The target is a DUF447 family protein from a Bacillota bacterium.

Target sequence: MIIETIVTTLGAGGRCNPAPMGVVLLSGEEGRILLRPFKTTHTFRNLKETGFAVVNMSWDGALYVYTALGDPDLPLLPADRIPGRVLRDHRGYWEVQVEDVREEGERAAVTCRIVKEVAREGIWGFNRARAALVEGAILATRLHLYAPAFVKAELDRLAEVVARTGGLREREAMDYLQKYAARARKVGEGNAAD

Starting antibody Fv, numbered sequentially along each chain: VH: EVKLVESGEGLVKPGGSLKLSCAASGFTFSDSVMSWVRQTPEKRLDWVAYIFGDEAVTYYADTVKGRFTISRDNARNTLYLQMSSLKSEDTAMYYCTRLTMNIEKRGFDVWGTGTTVTVSS VL: DIVMTQSQKFMSTSVGDRVSVTCKASQNITKFLAWYQQKSGQSPKVVIYSASKRYSGVPDRFTGSGSGTDFTLTISNVQSEDLAEYFCHQYDLLPYTFGGGTKLEIK

Co-folded model of the target and the binder:
Amino acid sequence: MIIETIVTTLGAGGRCNPAPMGVVLLSGEEGRILLRPFKTTHTFRNLKETGFAVVNMSWDGALYVYTALGDPDLPLLPADRIPGRVLRDHRGYWEVQVEDVREEGERAAVTCRIVKEVAREGIWGFNRARAALVEGAILATRLHLYAPAFVKAELDRLAEVVARTGGLREREAMDYLQKYAARARKVGEGNAAD
Amino acid sequence: EVKLVESGEGLVKPGGSLKLSCAASGFTFSDSVMSWVRQTPEKRLDWVAYIFGDEAVTYYADTVKGRFTISRDNARNTLYLQMSSLKSEDTAMYYCTRLTMNIEKRGFDVWGTGTTVTVSS
Amino acid sequence: DIVMTQSQKFMSTSVGDRVSVTCKASQNITKFLAWYQQKSGQSPKVVIYSASKRYSGVPDRFTGSGSGTDFTLTISNVQSEDLAEYFCHQYDLLPYTFGGGTKLEIK
Repeated sequence: MIIETIVTTLGAGGRCNPAPMGVVLLSGEEGRILLRPFKTTHTFRNLKETGFAVVNMSWDGALYVYTALGDPDLPLLPADRIPGRVLRDHRGYWEVQVEDVREEGERAAVTCRIVKEVAREGIWGFNRARAALVEGAILATRLHLYAPAFVKAELDRLAEVVARTGGLREREAMDYLQKYAARARKVGEGNAAD
Repeated sequence: EVKLVESGEGLVKPGGSLKLSCAASGFTFSDSVMSWVRQTPEKRLDWVAYIFGDEAVTYYADTVKGRFTISRDNARNTLYLQMSSLKSEDTAMYYCTRLTMNIEKRGFDVWGTGTTVTVSS
Repeated sequence: DIVMTQSQKFMSTSVGDRVSVTCKASQNITKFLAWYQQKSGQSPKVVIYSASKRYSGVPDRFTGSGSGTDFTLTISNVQSEDLAEYFCHQYDLLPYTFGGGTKLEIK
């Protein structure tokens, strides 16, 4: 099972890097998770350098767009058990420690142990616009893998979901995402952001 | 040559204050996680605190939290430990250390020569 | 906090002997254990990391073993320069903690 999260990491210099990350829940592995960052990302470099991360739970689809495609200034709190930063506006988080790194082509398999878990209760139902923004952010980090017409069709489909079910924040994030993808198609750049 | 040299030894009374310094050379100080480790007269080693290259990222042992402040001056390649409200149990040899966290070689891989702090009435 | 226990404070041996220093962790720390050597009048230096890996320049007569909670530093063919105090150290969870030390004496 994969959970979409925002992972915050520190370099030895102390700079925090927030990035969207699918977290693999390891069945039968007590208190362990798998991260699969691309090896070219700040997230992977930080994980190798310091060996710690905070896995932040968020239902804020706009946050996924802005952290995937930009370098947003986010409110942060210090972690408790590890050197790390927690998103202030989380819906729960894990403090994790790297146990193993195995390189697998363009990605790495980074096995982590959960050393602290904080849960928060939520009463929110599921919002389709926030999910659409997560899908759109993922697509925008992989533009070089798809034909421009396919990207446009998919983003237009997601934009319709955001228009029907999103609020102002979701609609603004969708506009940012569309502009980013349009600019990348013009210059031919499809680099993943971290 | 990688080198750490502590200074600021002293004899203080309980409740007193003292500031330790550590001069670093032979490596990129600003990219390194730095730490203080102390050794009591009974030879017990106690971790005290660490600091990332950004002074905003610090952690302290519970026994010193609120009384000790770790800091650094990256322009001068210098690590500091400001100690206040000193207790007799703070009597120790204080070592400046470099802490590596990479998964290949973790630990305190560089140690200074140490500086003595004595707290007695 | 994770308590690291070295039950023997002193060990006596002779040149050429094999000696083992033991360390117990109060909870499972997997392989996040280091061994430090401290000679009289000197600062500690790391000799073993990740429970079993030798640091560069450490003689191959030093071997580490164990995982989980029980760890051993073994010195085969003990030399006179191995006279030192040996500390285990966990770096699994903050605060990082040390064993109480085992002093090795050479007859």

All structures and effects described here come from computer prediction, and none has been confirmed by experiment.

Problem: A mutant changes VH phenylalanine 52 to tryptophan and VL threonine 30 to aspartate. VH Phe52 nestles among target Leu10, Gly11, Ala12, Gly14, Thr50 and Pro83, while VL Thr30 grazes target Arg32 and Glu99. Estimate whether predicted binding improves, suffers or holds.

Solution: It likely suffers greatly, and no reliable binding pose emerges. Tryptophan may overfill its site, or target Glu99 may repel the aspartate. The starting design remains the parent sequence.

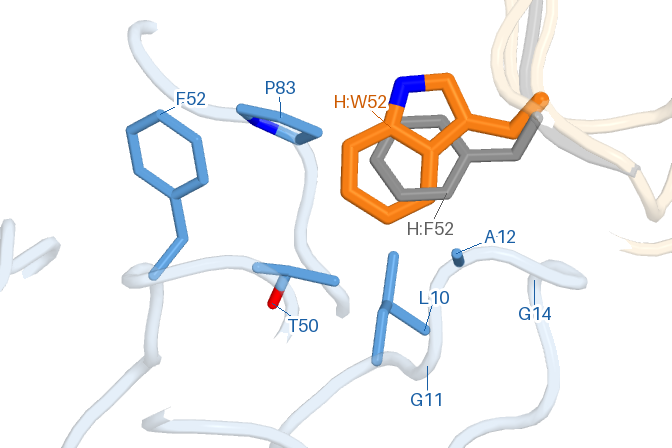
VH phenylalanine 52 to tryptophan near target Leu10, Ala12 and Pro83, with the old side chain gray, the new one orange and the target blue. Only one of the repeated predictions is pictured each time, with dashes for its possible hydrogen bonds; only those that persist from model to model count as bonds in the text.

Problem: Should VH serine 30 to asparagine with VL leucine 94 to glutamine be considered a gain-of-binding mutant? The serine brushes target Gly13, and the leucine skims target Arg81, Ile82 and Pro83.

Solution: Yes, it gains predicted binding and becomes the parent sequence. VH Asn30 still only brushes Gly13, but VL Gln94 hydrogen-bonds to the Arg81 backbone. An amide probably suits this loop's exposed backbone better than a hydrocarbon does.

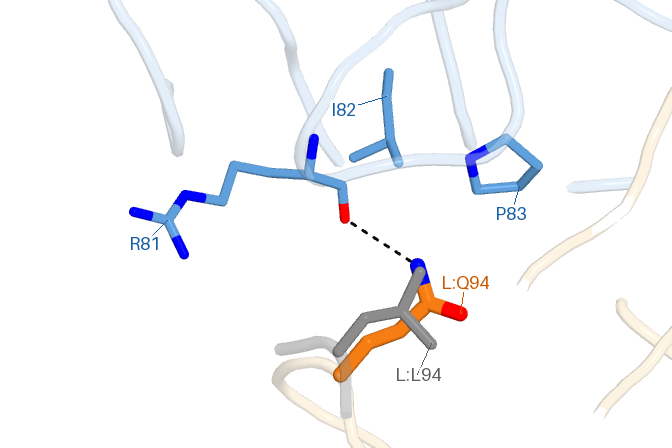
VL leucine 94 to glutamine beside target Arg81, Ile82 and Pro83.

Problem: Would you expect VH aspartate 31 to lysine, VH methionine 101 to leucine and VL threonine 30 to valine to loosen the hold? The aspartate grazes target Ala12 and Gly13, the methionine rests on target Thr50 and Phe52, and the threonine brushes target Glu99.

Solution: No, the modelled hold tightens, and all three changes carry forward. VH Lys31 stays peripheral, VH Leu101 keeps only Thr50, and VL Val30 settles against target Arg113. That nonpolar contact may help, although VL Gln94 loses its hydrogen bond and no change is tested alone.

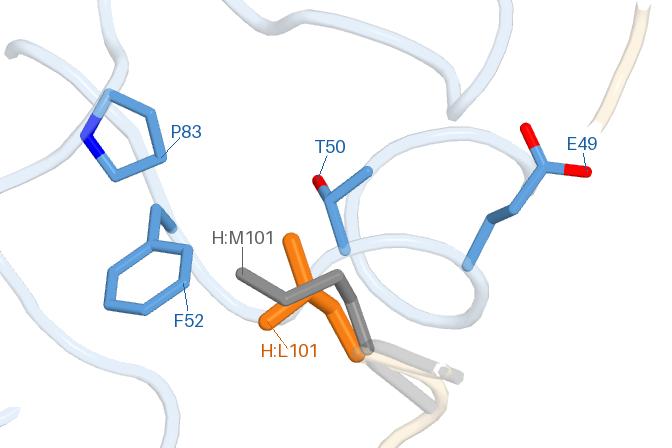
VH methionine 101 to leucine near target Thr50 and Phe52.

Problem: Is the antibody a worse binder than the parent sequence after VH tyrosine 59 to arginine and VH asparagine 102 to serine? The tyrosine has no steady contact, and the asparagine shares a backbone hydrogen bond with target Glu49.

Solution: No, it is predicted to bind better and becomes the parent sequence. VH Arg59 forms a salt bridge with target Asp80 and bonds to its backbone, while VH Ser102 keeps the Glu49 bond and fits against that residue. VH Arg106 and VL Asp92 also gain hydrogen bonds to target Gln97. The new charge pair plausibly contributes.

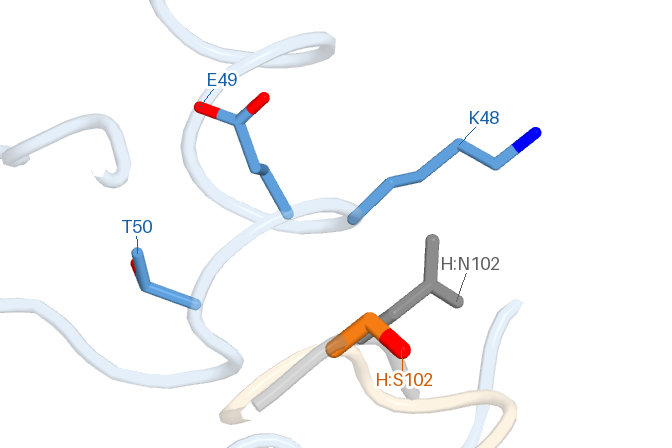
VH asparagine 102 to serine beside target Lys48, Glu49 and Thr50.

Problem: Is a mutant with VH leucine 101 to glycine and VL aspartate 92 to leucine going to bind worse? The leucine leans on target Thr50, while the aspartate bonds to target Gln97 and pairs with target Arg113.

Solution: Yes, far worse by prediction, with no dependable pose, so the parent sequence stays. Glycine offers no side chain for packing and leucine cannot form a salt bridge; either loss could be responsible.

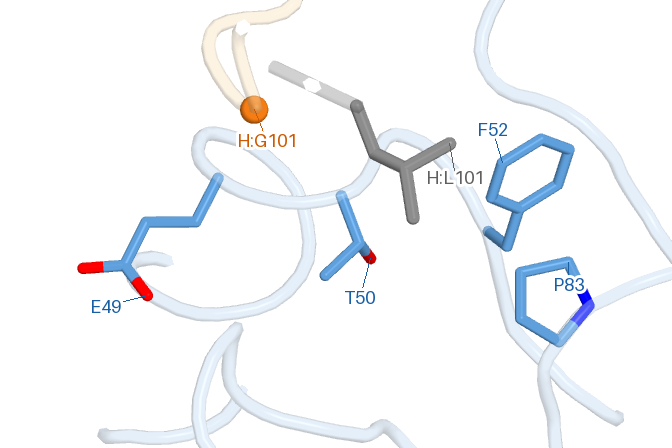
VH leucine 101 to glycine near target Thr50 and Phe52.

Problem: Estimate the effect of VH glutamate 55 to asparagine with VH arginine 59 to tyrosine. The glutamate has no lasting contact, and the arginine holds target Asp80.

Solution: The pair likely impairs binding and is dropped. VH Asn55 makes no steady contact either. VH Tyr59 reaches target Pro83 and the Gly84 backbone, but these contacts apparently cannot replace the salt bridge.

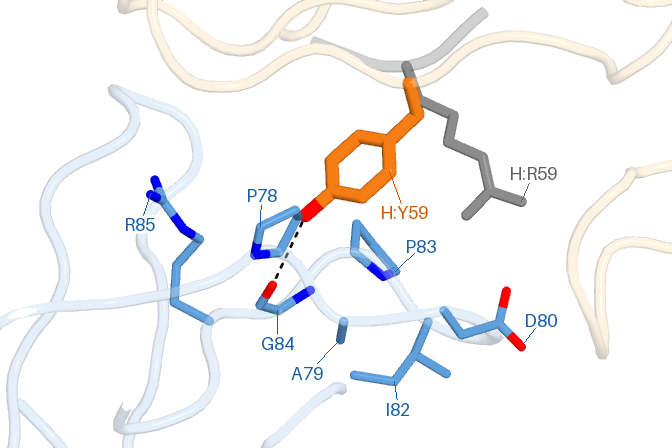
VH arginine 59 to tyrosine near target Asp80, Pro83 and Gly84.

Problem: Does combining VH arginine 59 to tyrosine, VH leucine 101 to tryptophan and VL glutamine 94 to tyrosine gain binding? The arginine engages target Asp80, the leucine meets target Thr50, and the glutamine now bonds along the backbone of target Asp80 to Ile82.

Solution: No, it loses much of its predicted binding, yields no trustworthy pose and is discarded. The rings may crowd the interface while removing polar anchors.

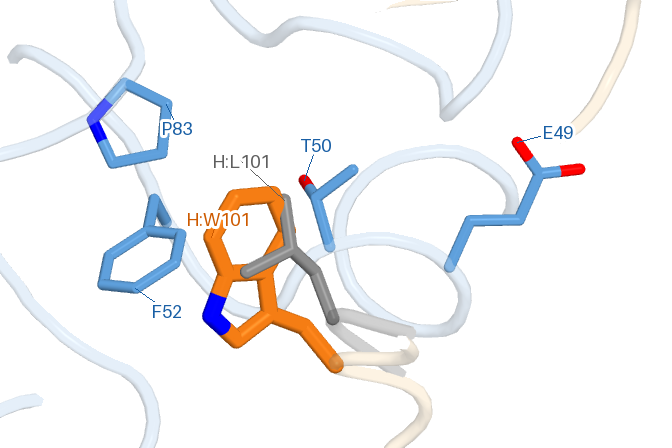
VH leucine 101 to tryptophan near target Glu49, Thr50 and Phe52.

Problem: Would VH tyrosine 50 to isoleucine with VH arginine 106 to glutamine loosen the hold? The tyrosine lies against target Pro83, and the arginine bonds to target Gln97 and the backbone of target Thr50 and Gly51.

Solution: Yes, the modelled hold loosens sharply, leaving no convincing pose, and neither change is kept. Aromatic rings pair well with proline, and glutamine is probably too short to reproduce arginine's bonds.

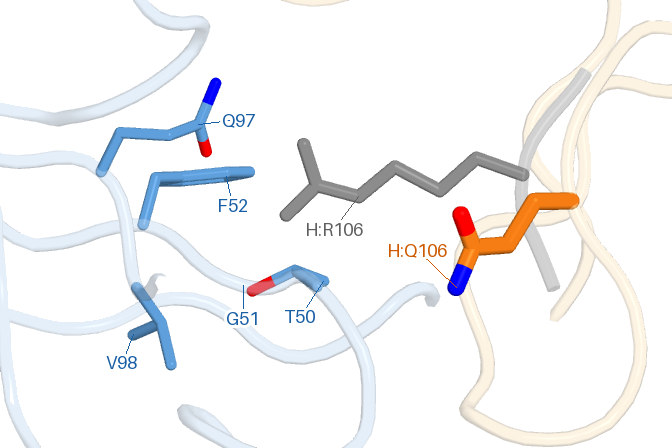
VH arginine 106 to glutamine, overlaid on the parent sequence's pose, near target Thr50, Gly51 and Gln97.

Problem: Is the antibody a worse binder after VH asparagine 30 to threonine, VH glycine 53 to arginine and VL tyrosine 96 to isoleucine? The glycine shares a backbone bond with target Ala12, while the asparagine and tyrosine graze target Gly13 and Pro83, respectively.

Solution: Yes, it is expected to bind worse, so the parent sequence stands. VH Thr30 and VL Ile96 make no steady contact. VH Arg53 lies against Gly13 without the Ala12 bond, and VH Val33, Tyr50 and Phe52 each lose packing, suggesting that bulk disturbs this close fit.

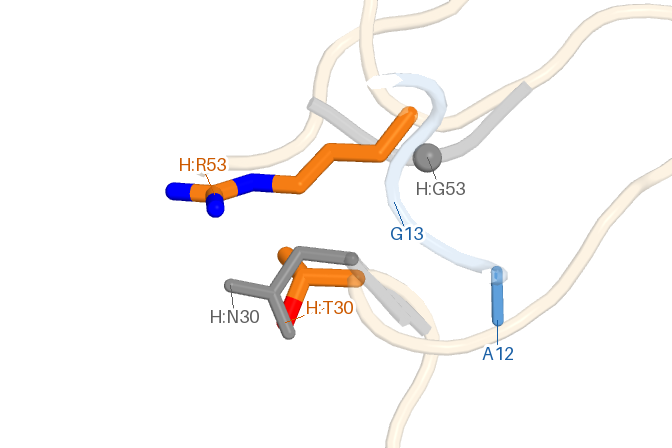
VH glycine 53 to arginine and VH asparagine 30 to threonine beside target Ala12 and Gly13.

Problem: Will VH isoleucine 103 to valine, VL phenylalanine 32 to glutamine and VL aspartate 92 to threonine make binding worse? The isoleucine bonds through its backbone to target Lys48 and touches target Val98 and Val101. The phenylalanine covers target Gln97, and the aspartate engages both Gln97 and target Arg113.

Solution: Yes, predicted binding is worse, and the mutant is set aside. VH Val103 keeps Lys48 and Val98 but misses Val101, while VL Gln32 and Thr92 make only faint contact. Thinner packing and the missing salt bridge probably both matter.

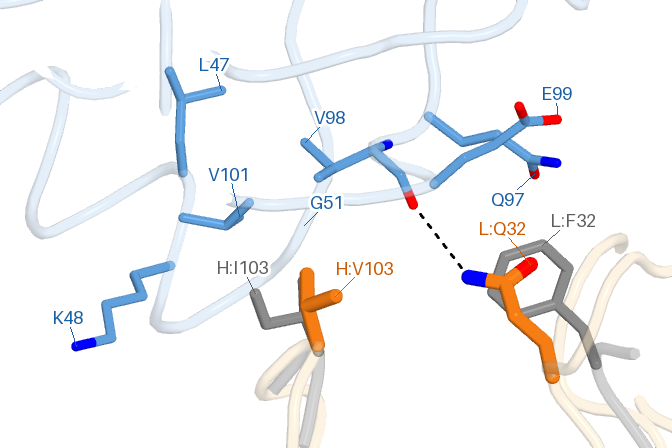
VH isoleucine 103 to valine and VL phenylalanine 32 to glutamine near target Gln97, Val98 and Val101.

Problem: Estimate the effect of VH glycine 53 to serine, VH isoleucine 103 to proline and VL valine 30 to serine. The glycine and isoleucine make backbone bonds to target Ala12 and Lys48, respectively, and the valine touches target Arg113.

Solution: They likely impair binding severely and are not retained. VH Ser53 adds a bond to Ala12, but VL Ser30 loses Arg113. VH Pro103 touches target Lys48, Gly51 and Val98 without the backbone bond, plausibly because proline has no amide hydrogen to donate.

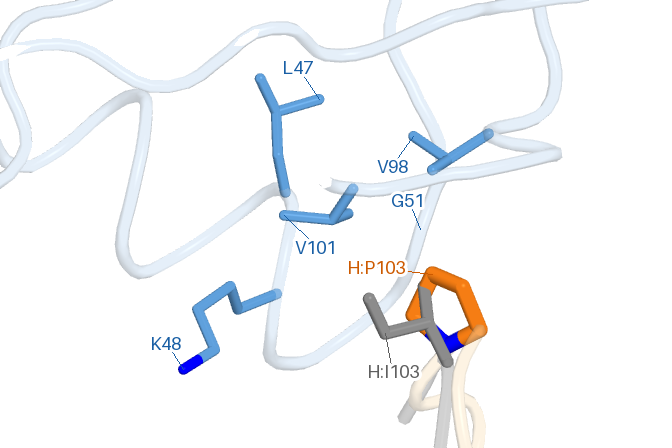
VH isoleucine 103 to proline near target Lys48, Gly51 and Val98.

Problem: Do VH asparagine 30 to aspartate, VH valine 57 to threonine and VH serine 102 to asparagine make a gain-of-binding mutant? The asparagine skims target Gly13, the valine contacts target Leu10, Gly14 and Arg85, and the serine engages target Glu49.

Solution: No, it loses predicted binding and is dropped. VH Asp30 still skims Gly13, and VH Asn102 keeps only the backbone bond. VH Thr57 bonds to Arg85 and touches target Pro83 but leaves Leu10 and Gly14, perhaps a poor trade for nonpolar packing.

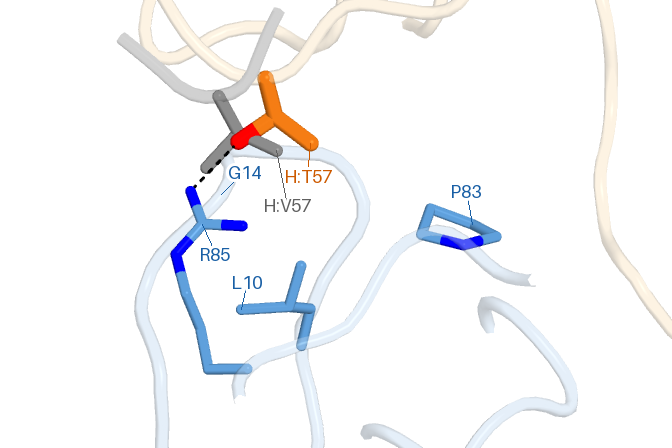
VH valine 57 to threonine near target Leu10, Gly14, Pro83 and Arg85.

Problem: Would you expect VH lysine 31 to proline with VH aspartate 54 to glycine to loosen the hold? The lysine brushes target Ala12, and the aspartate shares a backbone bond with target Gly13.

Solution: Yes, it loosens greatly in the prediction, and the parent sequence stays. VH Pro31 remains marginal and VH Gly54 keeps the bond, so their contacts explain little. Altered loop shape is possible, since VH Val57 slips off target Gly14 and Arg85.

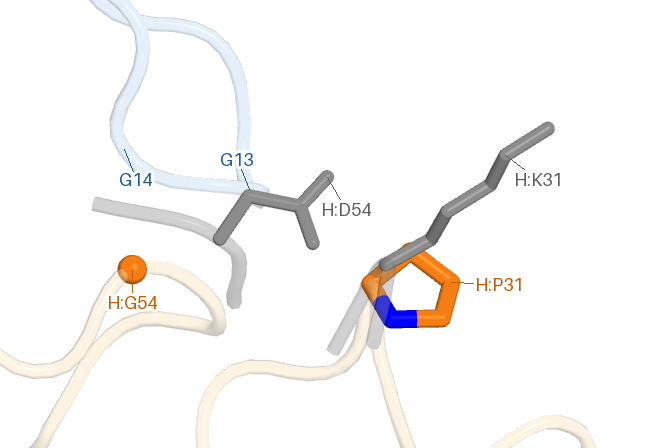
VH aspartate 54 to glycine and VH lysine 31 to proline near target Gly13 and Gly14.

Problem: Is the antibody a worse binder after VH tyrosine 50 to glutamate and VH leucine 101 to phenylalanine? The old side chains rest on target Pro83 and Thr50, respectively.

Solution: Yes, it is predicted to bind far worse and is discarded. VH Phe101 reaches both Thr50 and target Phe52, but VH Glu50 scarcely meets Pro83, and VH Arg106 loses its bonds to target Gly51 and Gln97. Charge may be unwelcome against the proline, or the larger ring may displace its neighbors.

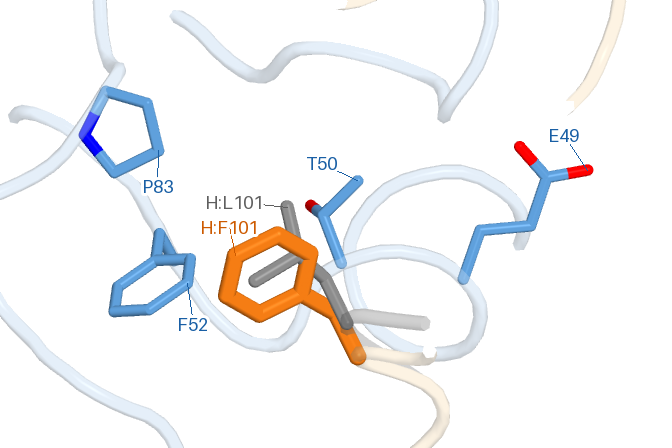
VH leucine 101 to phenylalanine near target Thr50, Phe52 and Pro83.

Problem: Is a mutant with VH phenylalanine 52 to leucine and VL valine 30 to threonine going to bind worse? The phenylalanine contacts target Gly11, Ala12, Gly14, Phe52 and Pro83, and the valine contacts target Arg113.

Solution: Yes, computed binding is far worse, and neither change is kept. VH Leu52 reaches only target Leu10 and Gly14, while VL Thr30 leaves Arg113. Together with the tryptophan mutant, this suggests phenylalanine is the size that fits, though both also change VL position 30.

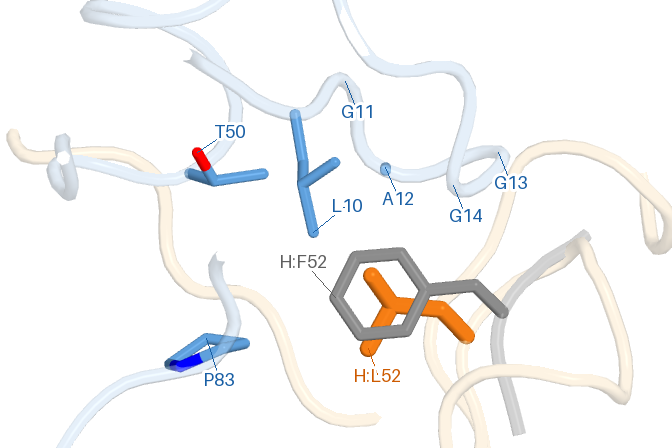
VH phenylalanine 52 to leucine near target Leu10, Ala12, Gly14 and Pro83.

The best design is the fourth mutant, predicted to bind far better than the starting antibody. It carries VH Asn30, Lys31, Arg59, Leu101 and Ser102, with VL Val30 and Gln94.

Final sequence: VH: EVKLVESGEGLVKPGGSLKLSCAASGFTFNKSVMSWVRQTPEKRLDWVAYIFGDEAVTRYADTVKGRFTISRDNARNTLYLQMSSLKSEDTAMYYCTRLTLSIEKRGFDVWGTGTTVTVSS VL: DIVMTQSQKFMSTSVGDRVSVTCKASQNIVKFLAWYQQKSGQSPKVVIYSASKRYSGVPDRFTGSGSGTDFTLTISNVQSEDLAEYFCHQYDLQPYTFGGGTKLEIK

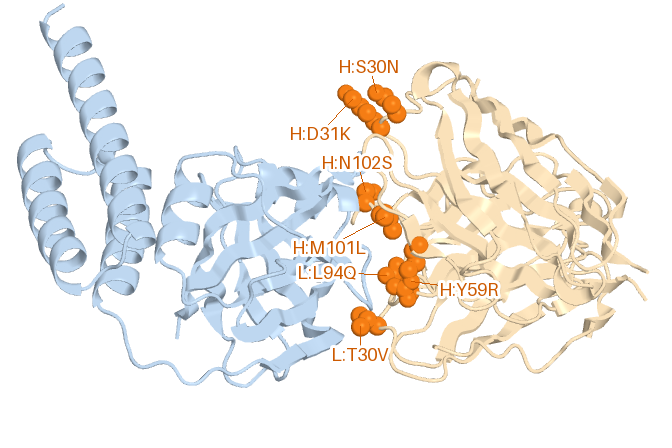
The final complex, with the target pale blue, the antibody pale orange and side chains that differ from the start as orange spheres.

The predictions favor close nonpolar packing flanked by polar anchors. Around target Leu10 to Gly14 and Pro83, they favor aromatic VH Tyr50 and Phe52, nonpolar VH Val57, and backbone bonds from VH Gly53 and Asp54. The target's Asp80 loop suits positively charged VH Arg59 and the amide of VL Gln94. Along target Lys48 to Gly51, they favor medium-sized VH Leu101, small VH Ser102, VH Ile103 with its reach to target Val98 and Val101, and long, hydrogen-bonding VH Arg106. Target Gln97 and Arg113 suit acidic VL Asp92 alongside nonpolar VL Val30 and Phe32.

Because every mutant combines changes, these individual preferences are inferences. The predictions disfavor removing either salt bridge, replacing the VH rings at 50 and 52, placing glycine or an aromatic at VH 101, adding bulk at VH 53, and putting proline where the backbone makes a hydrogen bond.